The target was LYR motif-containing protein 2 from Endopterygota.

Target sequence: MSGKLPRSAMSLKQFMVHQEVLKLYRNIMRTIRQVPDEMDRRYLRDWARNDFRSNRDIKDEFAIKSLIIHGENSLAELRRNLNRTKGS

Starting nanobody binder, numbered sequentially along the chain: EVQLVESGGGVVQPGGSLRLSCAASGFIFSLSAMSWVRQAPGKGPEWVSRISPFFGITYYADSVKGRFTISRDNSKNTLYLQMNSLRPEDTALYYCARWDLSTNSFDSSSQGTLVTVSS

Folding the sequences together gives this model.
């Protein structure tokens, strides 16, 4: 049995950080489902898919961490917009 | 009703700076694909810059990279374009617009503000 290690620790770290991005994507998509207007839901879903697809091959850990921070801010903004519609 | 109202245009000398603003209403601004577009006299529209909805990634045309900066303030529903090191070829009508992936077109745009770069 060959005791080969993964090619690099950076490659493993990239995989783990990528899984965090996928979890964020799922959280955003779940939250979009709560948006009451169908046109807004479609617009947001289309762009969430596009932004995540366009950036899924990024390998630089600093760049990926920056994306996660921005995505978390976007999720918070989406939740803020949902809370504003409660007042009606 | 979707509304986009821009401001900040004017006359500036080469090498100067201007900051354009675009106030938005009638849609979820913080999560929209916002762009700046310009149209020089006698020419077609030229895409200048975009900010992506979820990651906030900024994109620029090669002609403005390093000189222009797109940003937004979600608390004010306002998009910005900071224009530095302006050149005569930057003279154009500048407007902001929202991109719709399903129609592959801009679904909203402002009227435009004139930027003139001349001595």
């Amino acid at each position: 049995m060959s005791g080969k290690l993964p090619r690099s620790a950076m490659s493993l770290k990239q995989f783990m950080v990528h899984q965090e991005v996928l979890k964020l994507y799922r959280n955003i998509m779940r939250t979009i489902r709560q948006v009451p207007d169908e046109m807004d839901r479609r617009y947001l879903r289309d762009w969430a898919r596009n932004d995540f697809r366009s950036n899924r091959d990024i390998k630089d850990e600093f760049a990926i961490k920056s994306l996660i921070i921005h995505g978390e801010n976007s999720l918070a903004e989406l939740r803020r917009n949902l809370n504003r519609t409660k007042g009606s | 009703e979707v509304q986009l109202v821009e401001s900040g245009g004017g006359v500036v000398q080469p090498g100067g700076s201007l900051r354009l603003s675009c106030a938005a209403s009638g849609f979820i601004f913080s999560l929209s694909a916002m762009s700046w577009v310009r149209q020089a006299p006698g020419k077609g529209p030229e895409w200048v810059s975009r900010i992506s909805p979820f990651f906030g990634i900024t994109y620029y045309a090669d002609s403005v990279k390093g000189r222009f900066t797109i940003s937004r303030d979600n608390s004010k529903n306002t998009l910005y374009l900071q224009m530095n090191s302006l050149r005569p070829e930057d003279t154009a009508l500048y407007y902001c617009a929202r991109w719709d992936l399903s129609t592959n077109s801009f679904d909203s745009s402002s009227q435009g503000t004139l930027v003139t770069v001349s001595s």

All structures and effects on binding described here were predicted by a model, and none was measured in a laboratory.

The first design introduced S52R/R98F. In the starting binder, Ser52 hydrogen-bonded to target Asp51, and Arg98 rested against target Tyr43. Predicted affinity decreased sharply, and the starting design remained the running best. The variant could not be placed reliably on the target, so no contacts were available to show which mutation was responsible.

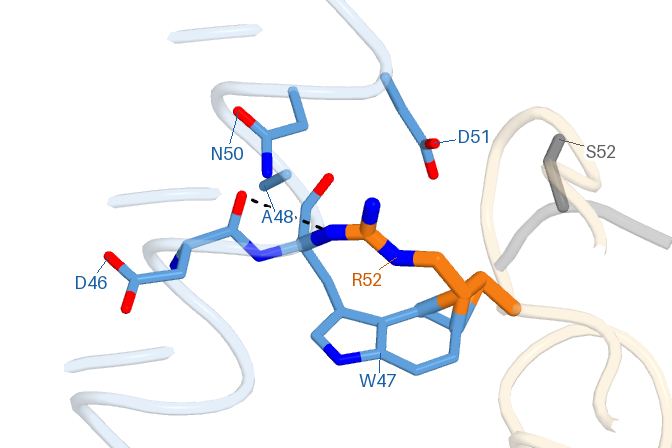
S52R beside target Asp46, Trp47, Asn50 and Asp51, with the old side chain in gray, the new one in orange and target residues in blue. Here and below, any dashes link polar atoms that lie close in one sampled model; the text follows the consensus of the predictions, so the two can differ.

F55L/I57K changed binder Phe55, which contacted target Asp51, Phe52, Asn55, Leu67 and Gly71, and binder Ile57, which only grazed target Asn55 and Leu67. Predicted affinity increased, and both mutations were carried forward. Leu55 kept its backbone hydrogen bond to target Asp51 and every contact except Gly71, while Lys57 formed a hydrogen bond to target Asn55. Turning a marginal contact into a polar interaction may have contributed to the gain.

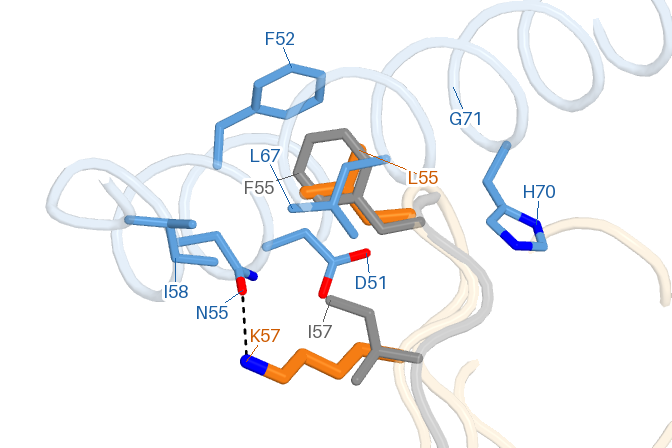
F55L/I57K with target Asp51, Phe52, Asn55, Leu67 and Gly71.

S32N/G56F altered two peripheral binder residues, Ser32 and Gly56, which lay just within reach of target Tyr43 and His70, respectively. The pair was predicted to be harmful and was dropped. Both new side chains packed against those neighbors, but elsewhere the changes were mixed. Binder Arg50 and Ser52 gained contact with target Trp47, whereas binder Leu55 and Arg98 lost their packing against target Asn55 and Tyr43. The added bulk may have shifted the existing fit.

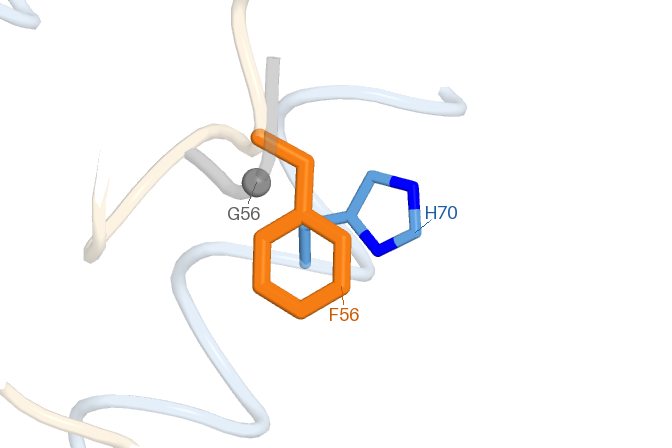
G56F next to target His70.

In L55Y/L101G, the binder residues replaced were Leu55, seated against target Asp51, Phe52, Asn55 and Leu67, and Leu101, which touched target Asp46, Trp47 and Asn50. A large decrease in predicted affinity left the running best unchanged. No dependable complex emerged. Glycine presumably gave up the packing at position 101, and the tyrosine hydroxyl may have fitted poorly where phenylalanine had been accommodated.

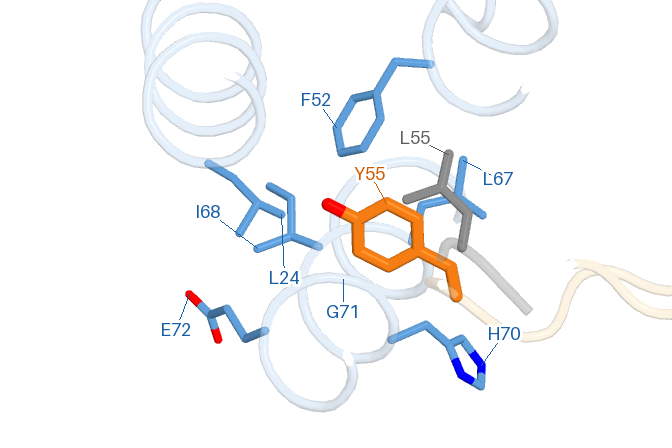
L55Y overlaid on the earlier design's pose, among target Leu24, Phe52, Leu67 and Gly71.

Binder Leu55 was mutated again in L55P/W99A, together with Trp99, which lay against target Trp47 and made backbone hydrogen bonds to target Tyr43 and Trp47. This design was predicted to be very harmful and was discarded. Its binding mode was uncertain. Proline could have distorted the backbone that bonded to target Asp51, while alanine removed a broad aromatic surface.

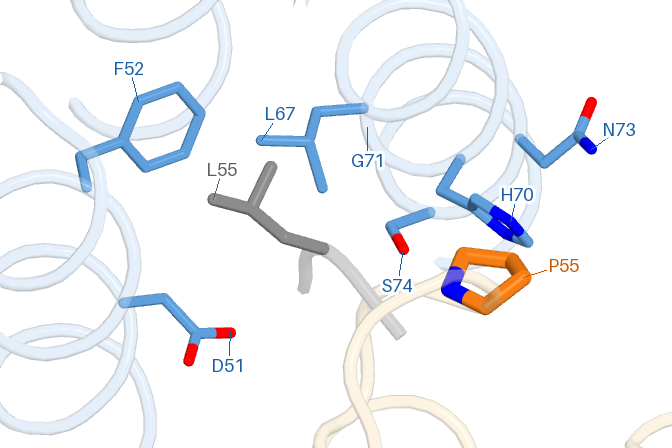
L55P superimposed on the earlier design's pose, near target Asp51, Phe52, Leu67 and Gly71.

P53Y/F54H replaced adjacent binder residues. Pro53 touched target Trp47, and Phe54 sat among target Ile28, Leu44, Trp47, Ala48 and Asp51; both backbones hydrogen-bonded to target Ser74. Predicted affinity fell far below that of the running best, and the model found no convincing arrangement. Histidine was probably too polar for this largely hydrophobic pocket, and tyrosine may have crowded it.

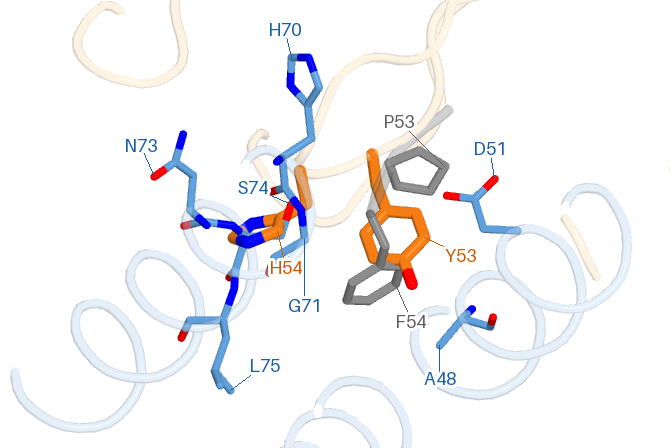
P53Y/F54H placed on the earlier design's pose, with target Ala48, Asp51, Gly71 and Ser74.

A33T/S102D involved binder Ala33, which contacted target Trp47 and bonded through its backbone to target Tyr43, and binder Ser102, which brushed target Arg42 and Asp46. The mutations were predicted to be strongly harmful and were not kept. With no reliable structure, the cause remained tentative: branched threonine may have fitted badly beside Trp47, or the new aspartate may have repelled Asp46.

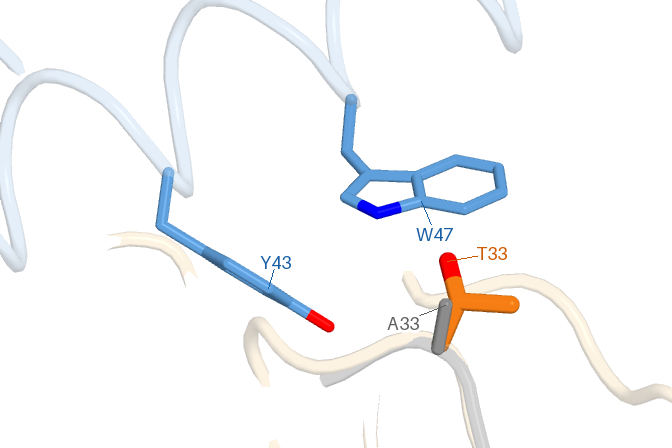
A33T overlaid on the earlier design's pose, beside target Tyr43 and Trp47.

I28Y/A33M changed the same alanine along with binder Ile28, whose only partner was target Asn81. Predicted affinity decreased, so the running best stood. Tyr28 additionally reached target Val35, Asp40 and Leu44, and Met33 preserved the interactions of alanine. These contacts did not explain the decrease.

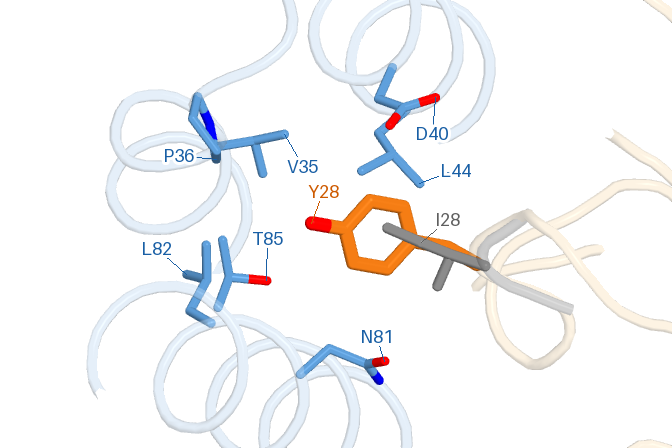
I28Y with target Val35, Asp40, Leu44 and Asn81.

A33G/S52T removed a methyl group from binder Ala33, next to target Trp47, and added one to binder Ser52, a hydrogen-bond partner of target Asp51. The combination was predicted to be helpful and became the running best. Gly33 lost the Trp47 contact but retained its backbone bond to target Tyr43. Thr52 kept the bond to Asp51 and packed against both Asp51 and Trp47, and binder Arg50 also met Trp47. Glycine may have made room for the target tryptophan to settle against these side chains, although neither mutation was tested alone.

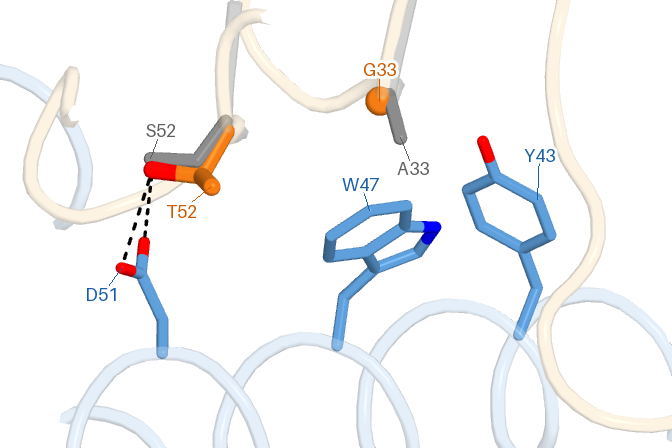
A33G/S52T with target Tyr43, Trp47 and Asp51.

Next came K57I/L101P. Binder Lys57 now hydrogen-bonded to target Ser54 and Asn55 and touched target Leu67, while binder Leu101 lay against target Asp46, Trp47 and Asn50. Predicted affinity decreased, and the design was set aside. Ile57 contacted target Asn55 without hydrogen bonds, and Pro101 exchanged target Asn50 for Tyr43. Losing the polar interactions of lysine was a plausible cause.

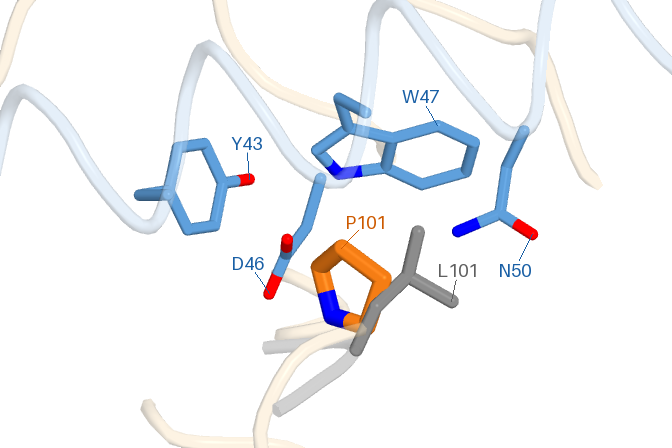
L101P beside target Tyr43, Asp46, Trp47 and Asn50.

G33Y/T52Q enlarged binder Gly33, bonded through its backbone to target Tyr43, and binder Thr52, which engaged target Trp47 and Asp51. The result was a steep decrease in predicted affinity, and neither mutation was retained. The binder had no well-defined placement, possibly because the space around Trp47 could not take two larger side chains.

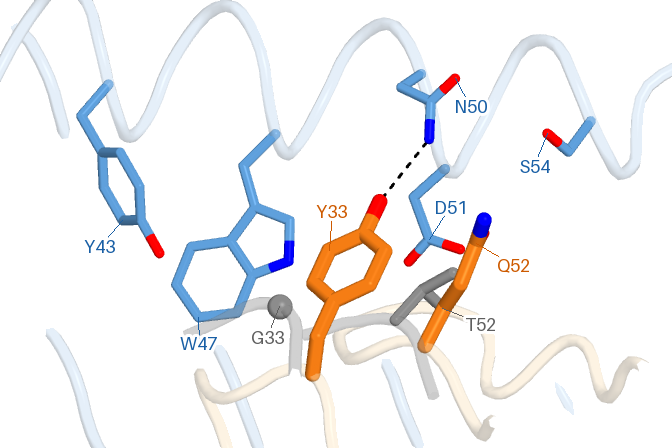
G33Y/T52Q with target Tyr43, Trp47, Asn50 and Asp51.

S30N/T52Y paired another replacement of that threonine with one at binder Ser30, which scarcely reached target Glu77. It was predicted to be very harmful relative to the running best. Asn30 gained a hydrogen bond to Glu77, but Tyr52 lost the one to target Asp51 despite still packing there. Bonds from binder Phe54 to target Gly71 and from binder Lys57 to target Asn55 also disappeared, suggesting that the large ring had displaced the loop.

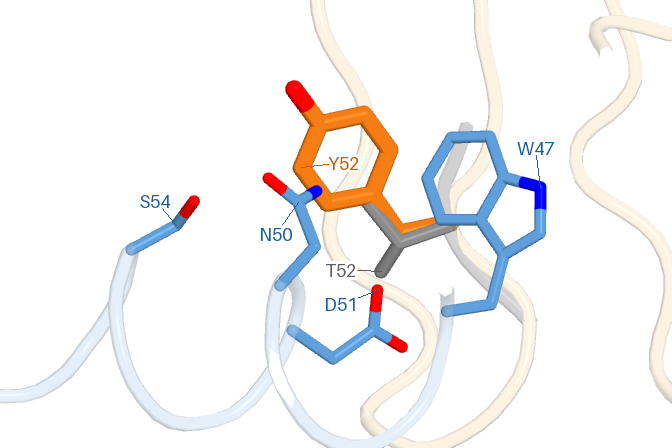
T52Y near target Trp47, Asn50, Asp51 and Ser54.

In T52Y/R98V, the same tyrosine mutation accompanied the replacement of binder Arg98, which leaned on target Tyr43. Predicted affinity again decreased greatly, and the running best was kept. No credible complex was obtained. Crowding at position 52 would account for both tyrosine designs, though shortening residue 98 may have added to the loss.

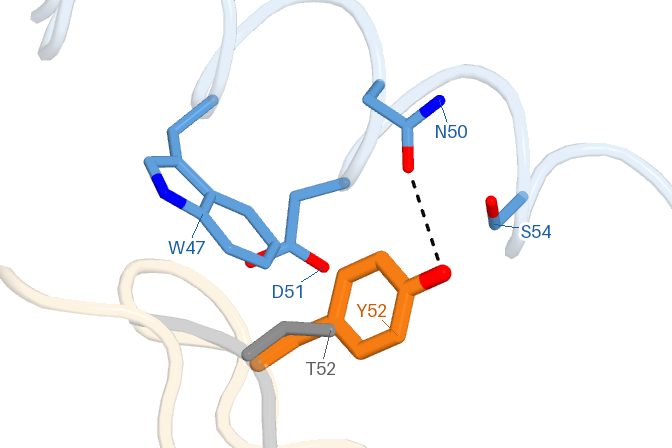
T52Y, from T52Y/R98V, with target Trp47, Asn50, Asp51 and Ser54.

T52H/P53W substituted two binder residues that touched target Trp47, Thr52 and Pro53, which also bonded to target Asp51 and Ser74, respectively. The design was predicted to be highly harmful and was not adopted. Both hydrogen bonds survived, and Trp53 extended to target Ile28 and Leu44. However, binder Phe54 lost its packing with target Leu44 and Trp47 and its backbone bond to Asp51. The new tryptophan appeared to compete with its neighbor for the same pocket.

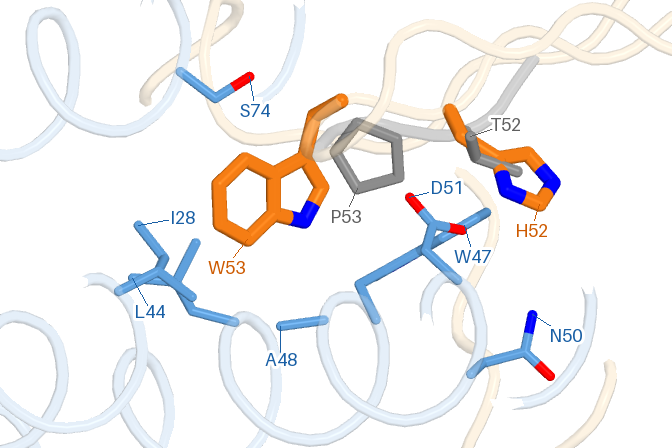
T52H/P53W among target Ile28, Leu44, Trp47, Asp51 and Ser74.

F54W/L101P changed binder Phe54, in the pocket lined by target Ile28, Leu44, Trp47 and Ala48, and binder Leu101, beside target Asp46, Trp47 and Asn50. Predicted affinity increased, making this the running best. Trp54 kept the contacts of phenylalanine, added packing against target Ile32, Ser74 and Leu78, and hydrogen-bonded to the backbone of target Leu44. Pro101 again traded target Asn50 for Tyr43. The larger indole, with its NH donor, probably filled the pocket better. Because L101P had also appeared in a design with decreased predicted affinity, F54W was the likelier source of the gain, but it was not isolated.

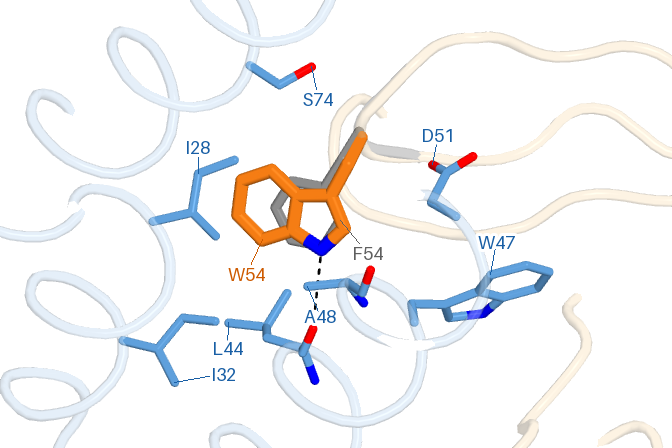
F54W surrounded by target Ile28, Ile32, Leu44, Trp47, Ala48 and Ser74.

L31F/K57Y placed aromatic rings at binder Leu31, which contacted target Ser74 and Leu78, and binder Lys57, which hydrogen-bonded to target Asn55 and the backbone of target Asp51. A large decrease in predicted affinity followed, and the pair was rejected. Phe31 added target Leu44 and Glu77 to its contacts, and Tyr57 lay against target Ile58 and Leu67. Both lysine bonds were gone, however, and binder Arg50 no longer met target Trp47. The extra packing apparently did not compensate.

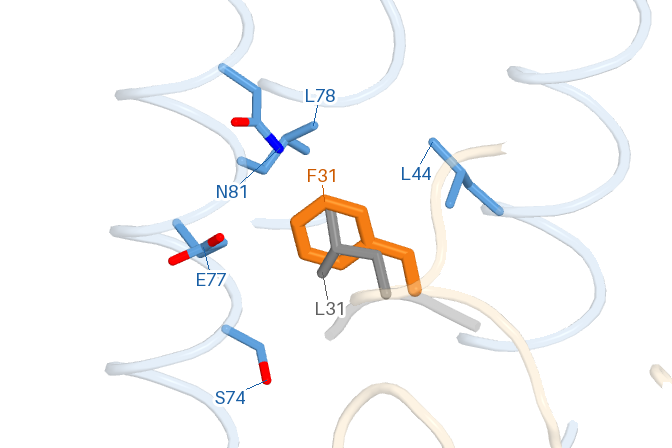
L31F with target Leu44, Ser74, Glu77 and Leu78.

L31Q/G33L replaced binder Leu31, next to target Ser74 and Leu78, and binder Gly33, next to target Tyr43. These mutations were predicted to be strongly harmful, leaving the running best in place. The model did not settle on a trustworthy complex. Glutamine may have weakened a hydrophobic contact, and leucine may have crowded target Trp47.

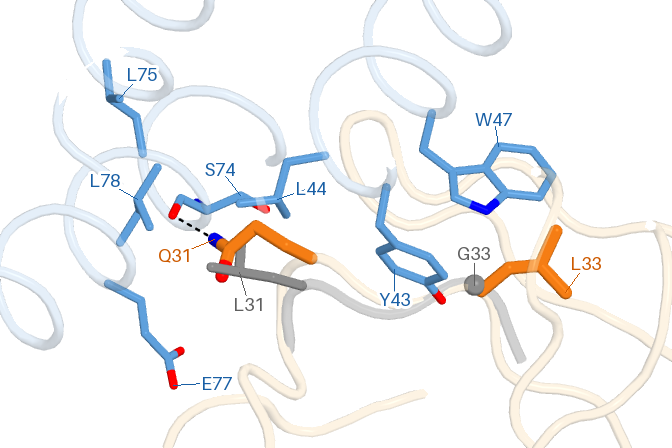
L31Q/G33L with target Tyr43, Leu44, Trp47, Ser74 and Leu78.

The best design overall carried A33G/S52T/F54W/F55L/I57K/L101P. Its predicted affinity was far higher than that of the starting nanobody, and its interface was modelled with confidence.

Final sequence: EVQLVESGGGVVQPGGSLRLSCAASGFIFSLSGMSWVRQAPGKGPEWVSRITPWLGKTYYADSVKGRFTISRDNSKNTLYLQMNSLRPEDTALYYCARWDPSTNSFDSSSQGTLVTVSS

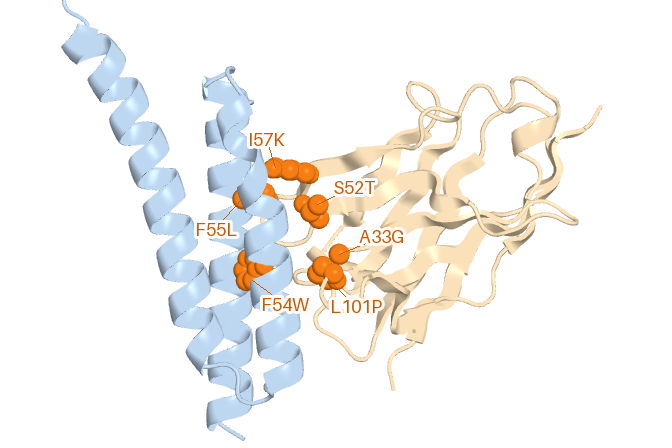
The whole final complex, with the target in pale blue, the binder in pale orange and the side chains that differ from the start as orange spheres.

Taken together, the predictions favored a binder anchored by residues 52 to 57, although the paired mutations made each individual preference an inference. Position 54 suited a large aromatic residue, with tryptophan filling the pocket formed by target Ile28, Ile32, Leu44, Trp47, Ala48 and Leu78. Around it, the favored binder had a small hydroxyl side chain at 52 to bond with target Asp51, proline at 53, leucine at 55 against target Phe52 and Leu67, and lysine at 57 to bond with target Asn55. Binder Leu31 supplied hydrophobic contact with target Leu78, while a very small residue at 33 and the stretch from Arg98 to Pro101, including Trp99, engaged the surface around target Tyr43 and Trp47.

The predictions disfavored designs with bulky residues at binder positions 33, 52 or 53, designs that gave up the hydrogen bonds of Lys57, and those that replaced Leu31, Arg98 or Trp99. Additional contacts often came with lower predicted affinity, particularly when existing hydrogen bonds or the packing of residue 54 were lost.